Q: The target is peptide deformylase from Actinomycetota, and the binder is a 79-residue minibinder.

Target sequence: MAVKKIRKIGDPVLREKCREVETIDKNVFALVEDMIDTVSDGGISGIGLAAPQIGVLKRIIIVYLDEKFETFINPEIKILDNEMLEDEEGCLSVYSIKTSVKRPRKIKLSAKNLKGDEVELEAEEMLARIFMHEIDHLNGMLFIDHLNPKARKDFLSKLNREINL

Starting binder: MFLNLLSMSEEDRIKAAKEIIKKALENNPDADPKKYIYINVYDANGADPDDPEEKKEMDSLAEKLYEKALKEYEEEYLQ

The two are predicted to dock like this:
């Protein structure tokens, strides 16, 4: 059990496509424990995390639901309502600096839990946003990838100034 | 990491790019490290890949940077 280093924008691990988990074994349990320890560390306050953010290219995310972190293995989404909602997003891997991001309103999530059971749920608004954010990491995407060109340029310029001071 | 590429000296750019190559291959021996040099050059400059002028400029910068960084990576890590 360990708190791991959060990988930051620029690290190739955040831009790689994660591999499916074939077997839910002791290594998967240990990884999930490290993910929870890391996002729960006293100086960090996150509501979700994806395995590549701690350097592991597996399709595993955790999301804070009902006062605990739930684990979603090999998660997939389908858009149920494509009305685009704009709201703020920040990411531990982008130095927790926030900007407005447009995302679909409603999704259906399918995954396996740590017991290996199939789970499905519908998520709206903030919860949908969190799932899409974390699943993006599994596909080598960061929230800046959803910004229009001007917003992306402005955000990255701001980010560059803030992290180099 | 790599976000201040435009303000770096050429020597520092190459050093940062070597680190990207190293990390990409450590994560996945089958990776194409050139891909991650391109991604980081675009991110560092906030460049629009759909703008032909920016694409031409960024691709040229990324290609040159990758070539130099790969050469130095190979000299340092494959001896």
């Amino acid at each position: 059990m360990a708190v791991k280093k959060i990988r930051k924008i620029g690290d190739p691990v955040l831009r790689e496509k994660c591999r499916e988990v074939e077997t839910i074994d002791k290594n998967v349990f240990a990884l999930v424990e490290d993910m929870i320890d890391t996002v729960s560390d006293g100086g960090i306050s996150g509501i979700g995390l994806a395995a590549p953010q701690i350097g592991v290219l597996k399709r595993i995310i955790i999301v804070y639901l009902d006062e605990k972190f739930e684990t979603f293995i090999n998660p997939e989404i389908k858009i149920l309502d494509n009305e685009m909602l704009e709201d703020e997003e920040g990411c531990l891997s982008v130095y927790s600096i926030k900007t407005s991001v447009k995302r679909p309103r409603k999704i259906k999530l399918s995954a396996k839990n740590l017991k290996g059971d199939e789970v499905e749920l519908e998520a709206e608004e903030m919860l949908a946003r969190i799932f899409m954010h974390e699943i993006d990491h599994l596909n080598g995407m960061l929230f800046i990838d959803h910004l229009n060109p001007k917003a992306r340029k402005d955000f990255l310029s701001k980010l560059n100034r803030e992290i180099n001071l | 990491m790599f976000l201040n590429l435009l303000s770096m000296s050429e020597e520092d750019r190459i050093k940062a790019a070597k680190e990207i190559i190293k990390k990409a291959l450590e994560n996945n021996p089958d990776a194409d490290p050139k891909k991650y040099i391109y991604i980081n050059v675009y991110d560092a400059n906030g460049a629009d890949p759909d703008d032909p002028e920016e694409k031409k400029e960024m691709d040229s910068l990324a290609e040159k940077l990758y070539e130099k960084a790969l050469k130095e990576y190979e000299e340092e890590y494959l001896q």

What is the site like?

A: It combines a target stretch including I9, G10, D11, P12, R15 and E16 with a region containing R152, K153, L156 and N160, mixing greasy and charged side chains. All structures and outcomes here are model predictions, untested by experiment. Each candidate is compared with the working design, the best binder so far.

Q: What do the binder substitutions L3H, Y36H and D50E do?

A: L3, in a loop, packs against target I9, L159 and I163, and Y36, in helix 2, against target P12, R15 and E16. D50 has no steady partner. Predicted affinity decreases sharply. The binder cannot be placed reliably, though lost hydrophobic surface may be a cause.

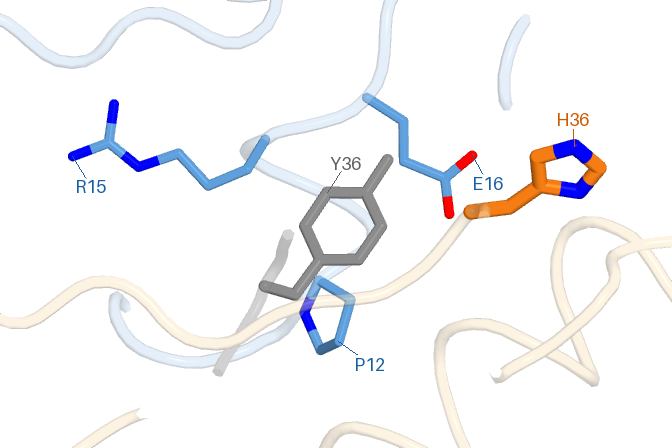
Y36H is overlaid on the earlier pose near target P12, R15 and E16, with the old side chain gray, the new one orange and target residues blue. Throughout, dashed lines are the polar contacts of just the one model drawn; the text follows the consensus of the predictions, so the two can differ.

Q: And L3H and Y36H with A44F?

A: A44, in helix 2, has no regular target contact. This candidate is predicted to weaken binding greatly. F44 reaches target I9 and G10, and H36 keeps the tyrosine's neighbors and hydrogen-bonds to target E16. But H3 touches nothing steadily, and binder K23 loses its salt bridge to target D11, so the losses apparently outweigh the gains.

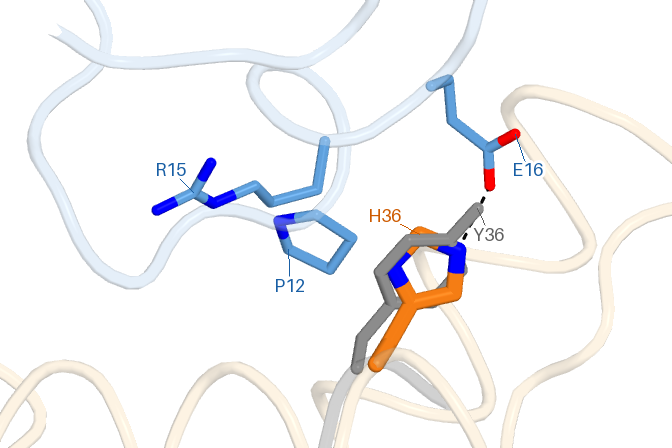
Y36H is shown beside target P12, R15 and E16.

Q: What about just L3H and Y36H?

A: These replace the same leucine and tyrosine, by target I9 and P12 respectively. The pair is predicted to diminish binding severely, leaving no dependable pose. It suffices without a third substitution, but the two histidines' effects cannot be separated.

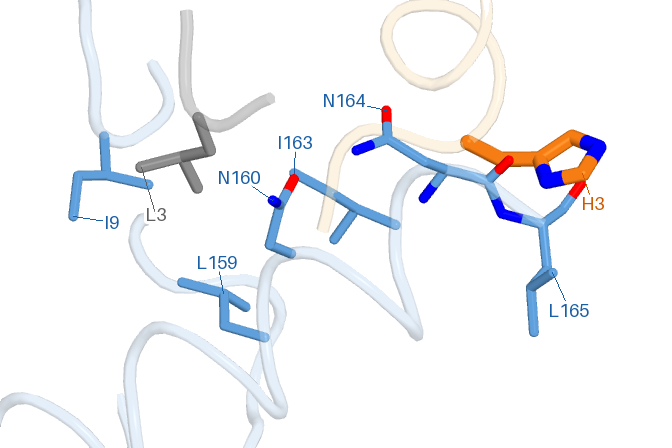
L3H is overlaid on the earlier pose near target I9, L159 and I163.

Q: How about N28H, Y36H and E54Q?

A: Besides Y36's packing, these affect loop residue N28, which grazes target E16 and R19, and E54 in helix 3, which forms a salt bridge with target K153. Predicted affinity decreases steeply, and the placement is uncertain. Neutral glutamine cannot keep that charge pair, which may contribute.

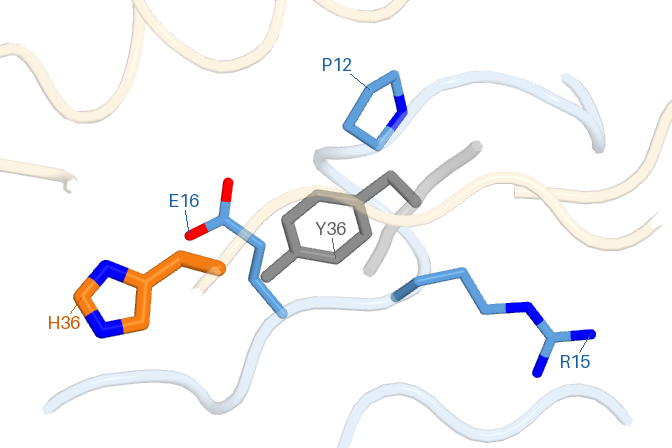
Y36H is overlaid on the earlier pose by target P12, R15 and E16.

Q: What happens with D43L, N45D and E54I?

A: D43, in helix 2, pairs with target R15 and R152, although it also lies near the negative target D145. N45 brushes target K153, the partner of E54. The set is predicted to weaken binding greatly, with no trustworthy pose. Putting greasy side chains in place of two acids probably leaves those positive target residues poorly matched.

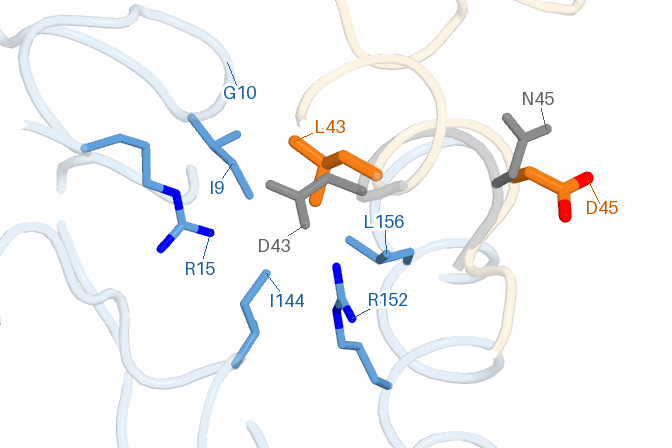
D43L and N45D are shown with target R15, I144, R152 and L156.

Q: And N27S, N28D and I39H?

A: N27, in helix 1, rests on target V13, N28 lies near target E16, and I39, in helix 2, packs along target R15. A large decrease in affinity is predicted, and no clear arrangement emerges. Aspartate might repel target E16, and histidine may suit the arginine's hydrocarbon stem less than isoleucine does.

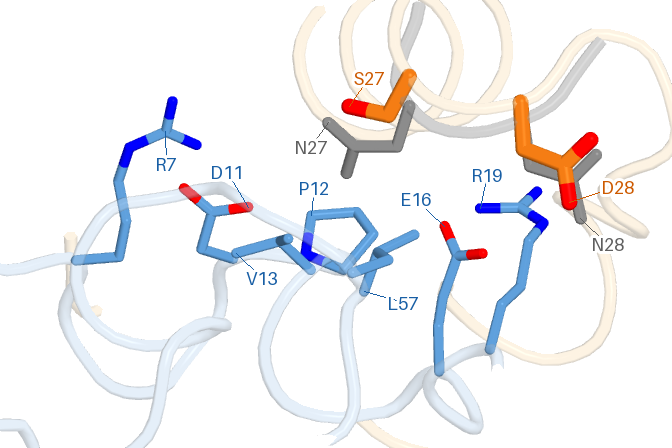
N27S and N28D are overlaid on the earlier pose near target D11, V13, E16 and R19.

Q: What of L3V, N40L and G46W?

A: L3 covers the patch around target I9. N40, in helix 2, hydrogen-bonds to the backbone of target G10, and the backbone of loop residue G46 bonds to target K153. These are predicted to diminish binding drastically, without a settled pose. Leucine cannot make a side-chain hydrogen bond, and tryptophan may crowd the loop.

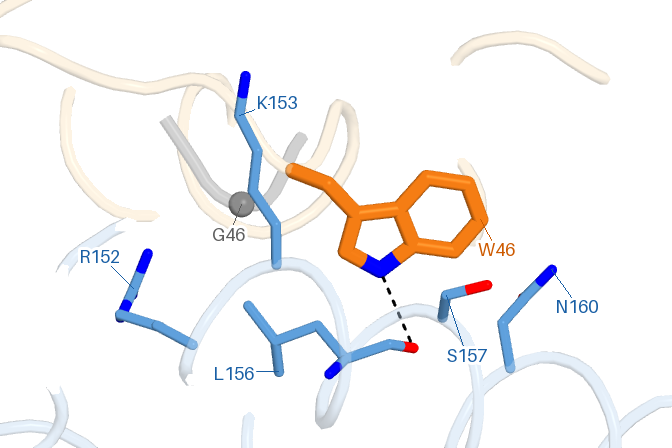
G46W is shown among target R152, K153, L156, S157 and N160.

Q: How do L3N and D48E fare?

A: L3 sits against target I9, L159 and I163, and loop residue D48 against target P149. Predicted affinity decreases markedly, and the binder's position is unresolved. A polar amide may serve that greasy patch poorly, though D48E could also be responsible.

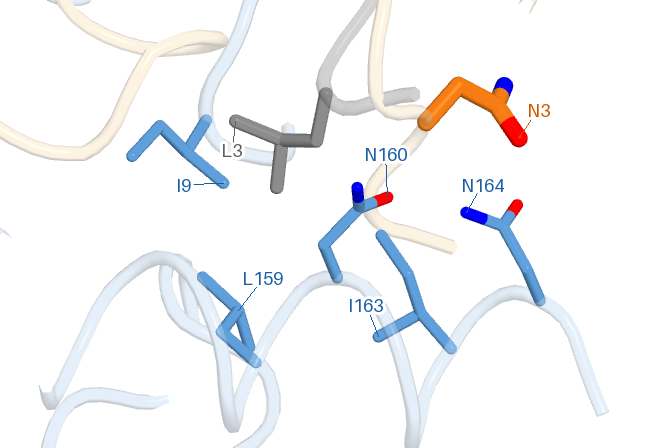
L3N is overlaid on the earlier pose near target I9, L159 and I163.

Q: What about D43E and G46A?

A: D43 bridges target R15 and R152, while G46 offers target K153 a backbone hydrogen bond. The pair is predicted to boost binding and becomes the working design. E43 gives up target R152 but keeps R15 and packs on I9 and I144. A46 retains the backbone bond and adds packing on target L156 and S157. Binder F2 also takes over much of L3's patch. The extra carbon on both side chains plausibly improves the fit.

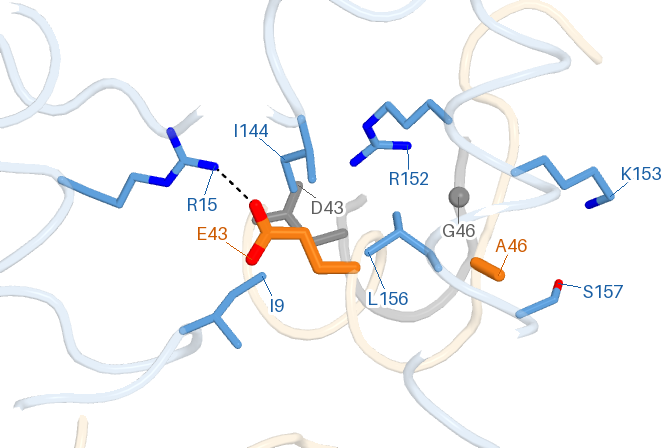
D43E and G46A are shown with target I9, R15, I144, K153, L156 and S157.

Q: And K23M, Y36H and A44F?

A: K23, in helix 1, pairs with target D11 and touches P12. Y36 now hydrogen-bonds to target E16 alongside its packing, and A44's backbone bonds to target N160. Predicted affinity increases, so all three carry forward. M23 packs on target D11 and P12, H36 preserves the tyrosine's contacts, and F44 adds target G10. Binder N28 and K35 gain hydrogen bonds to target E16 and the R15 backbone, while F2 loses its patch. Y36H and A44F both appeared in a failed candidate, so their effect seems to depend on the surrounding residues.

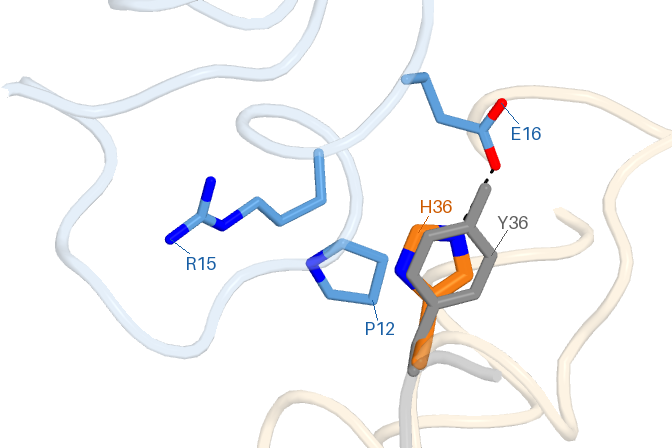
Y36H is shown against target P12, R15 and E16.

Q: What do A24M, Y42I and E43Q do?

A: A24, in helix 1, packs on target P12, Y42 skims target R152, and E43 contacts target I9 and pairs with R15. They are predicted to weaken binding substantially, and no reliable complex forms in the model. Losing the charge at 43 is a likely factor, and methionine may be too large at 24.

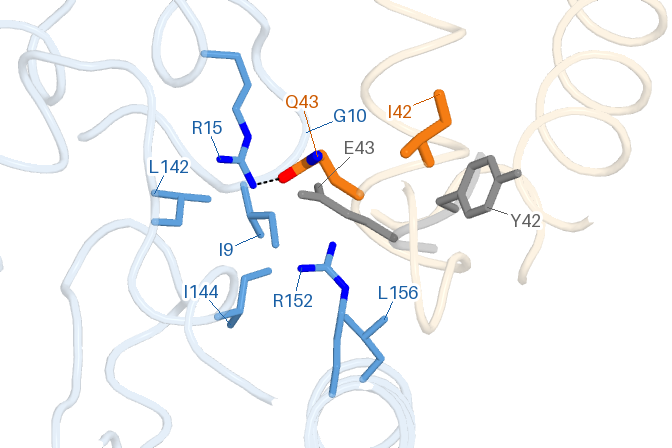
E43Q and Y42I are shown near target I9, R15, I144 and R152.

Q: How about N4Q and I39W?

A: N4, in a loop, now only grazes target N164, and I39 lies on target R15. Predicted affinity decreases. Both replacements keep those contacts, and binder N27 gains a bond to target D11. However, binder K35 and F44 lose their hydrogen bonds and A46 leaves target L156, suggesting that the bulky tryptophan shifts the interface.

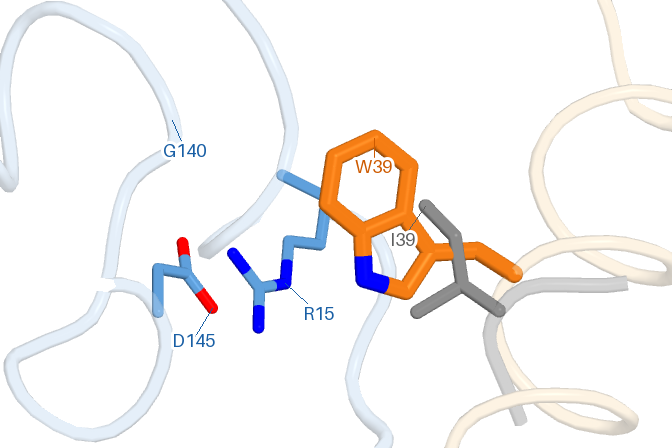
I39W is shown with target R15, G140 and D145.

Q: What happens with L3H, I20V and N45T?

A: L3 now packs only on target I163, while I20, in helix 1, and N45 lightly touch target P12 and N160, respectively. This candidate is predicted to strengthen binding and becomes the working design. The new side chains make only glancing contacts, which do not explain the gain directly. Elsewhere, binder N27 bonds to target D11 and F44 packs on target I9. Histidine may be tolerable at 3 now because the leucine had less left to lose.

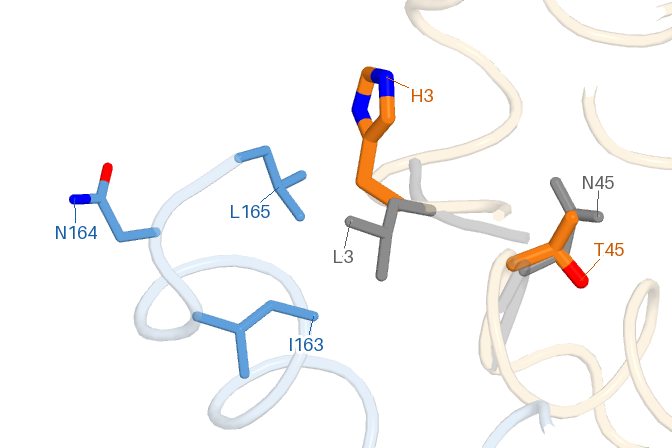
L3H and N45T are shown near target I163, N164 and L165.

Q: And E43A with A46E?

A: E43 packs on target I9, pairs with R15 and bonds to N160 through its backbone. A46 bonds to target K153 and fits against L156 and S157. The pair is predicted to diminish binding greatly, leaving the pose undetermined. Alanine cannot make the salt bridge, and glutamate probably suits the snug spot at 46 poorly.

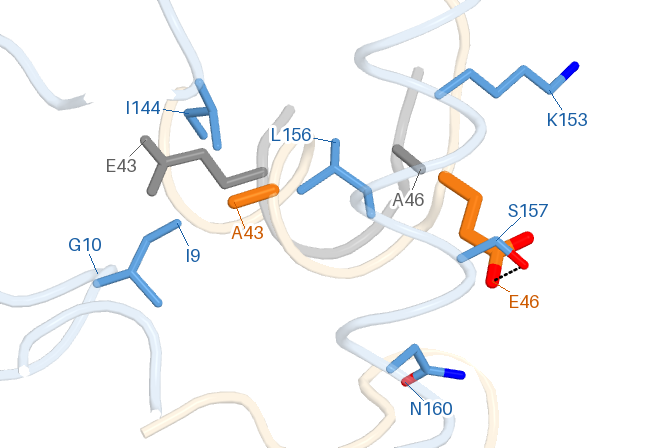
E43A and A46E are shown with target I9, I144, K153, L156 and S157.

Q: What about P49D and E54M?

A: Loop residue P49 just reaches target R152, and E54 pairs with target K153. Predicted affinity decreases. Neither replacement holds a steady contact, and binder A46 and A47 lose their backbone bonds to target K153 and R152. The salt bridge and the rigid proline may both help position this loop.

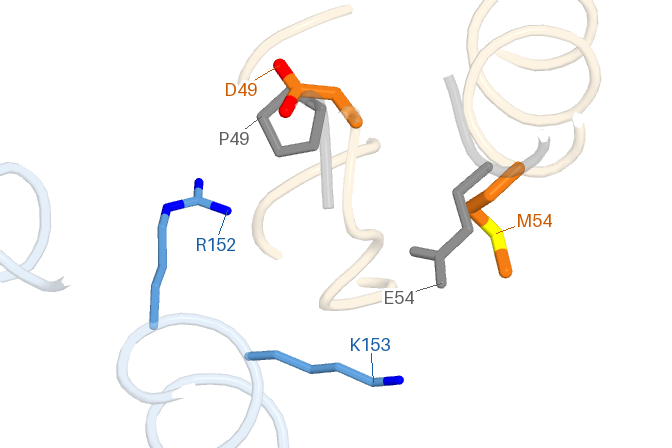
E54M and P49D are shown beside target R152 and K153.

Q: How do K35R, F44W and A46L fare?

A: K35 bonds to the backbone of target R15, F44 covers target I9, G10 and I163, and A46 meets target K153, L156 and S157. Binding is predicted to weaken considerably. R35 keeps its bond, but W44 hardly reaches target I9, and L46 packs on target K153 and L156 without the backbone bond. Binder E43, A47 and E54 also lose polar contacts, perhaps because the larger side chains push the partners apart.

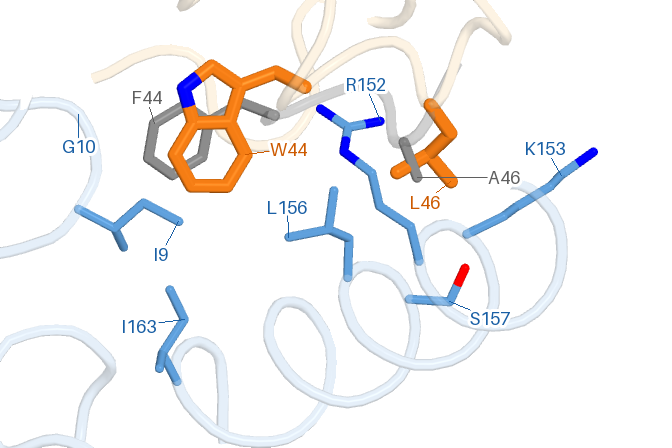
A46L and F44W are shown with target I9, G10, K153, L156 and I163.

Q: And M1Y, A31I and Y42S?

A: M1 packs on target G10, loop residue A31 brushes target E16, and Y42 grazes target R152 and L156. Predicted affinity decreases heavily, with no credible placement. Such modest contacts leave the cause unclear, although Y42 might support the binder's own fold.

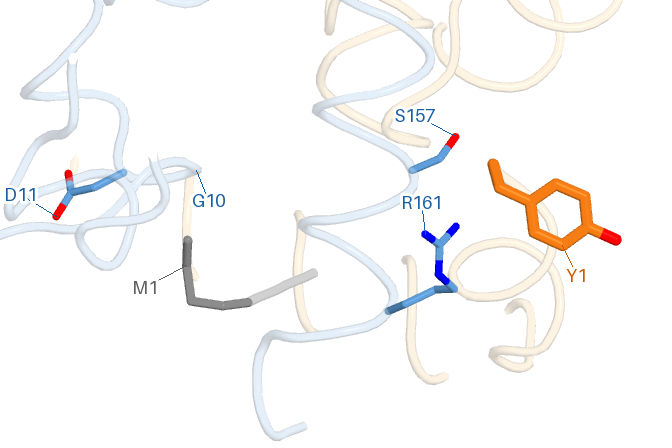
M1Y is overlaid on the earlier pose near target G10, D11, S157 and R161.

Q: What of D30N, A46L and A47G?

A: Loop residue D30 has no steady partner, while the backbones of A46 and A47 bond to target K153 and R152. The set is predicted to diminish binding sharply. N30 remains unengaged, and L46 still packs on target L156 and S157, but both backbone bonds disappear. Leucine's bulk and glycine's flexibility could each disturb the loop.

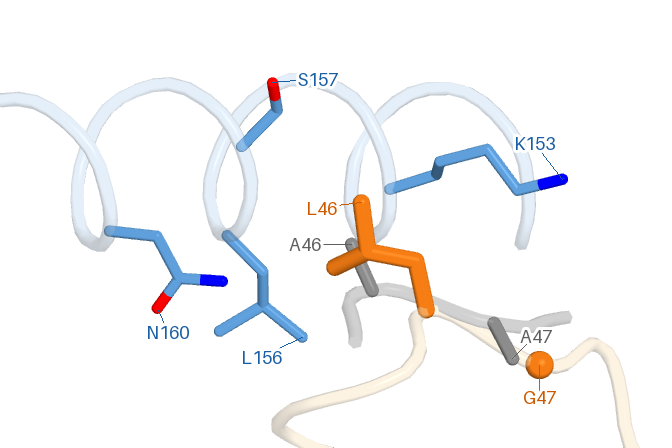
A46L and A47G are shown near target K153, L156, S157 and N160.

Q: Which design is best overall?

A: The one carrying L3H, I20V, K23M, Y36H, D43E, A44F, N45T and G46A. Its interface is modelled with confidence, and its predicted affinity increases greatly over the start.

Final binder: MFHNLLSMSEEDRIKAAKEVIKMALENNPDADPKKHIYINVYEFTAADPDDPEEKKEMDSLAEKLYEKALKEYEEEYLQ

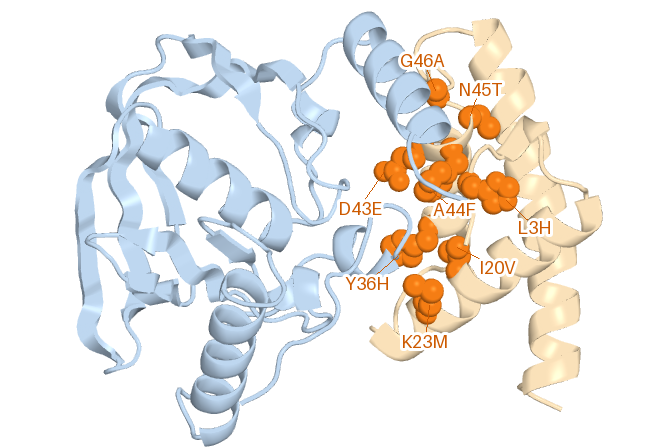
The final complex shows the target in pale blue, the binder in pale orange and side chains that differ from the start as orange spheres.

Q: What does this target want from a binder?

A: The predictions favor an acid at binder position 43 for target R15, with glutamate also reaching I9, and another at 54 for target K153. They favor phenylalanine at 44 over target I9, G10 and I163, and alanines at 46 and 47, whose backbones bond to target K153 and R152. Binder M23, A24 and H36 surround target P12, I39 lies along target R15, and polar N27, N28, K35 and N40 supply hydrogen bonds.

Candidates fare poorly when they neutralize either acid, put tryptophan at 39 or 44, or go larger than alanine at 46. Because substitutions come in groups, these preferences are inferences, and the histidines at 3 and 36 show how much context can matter.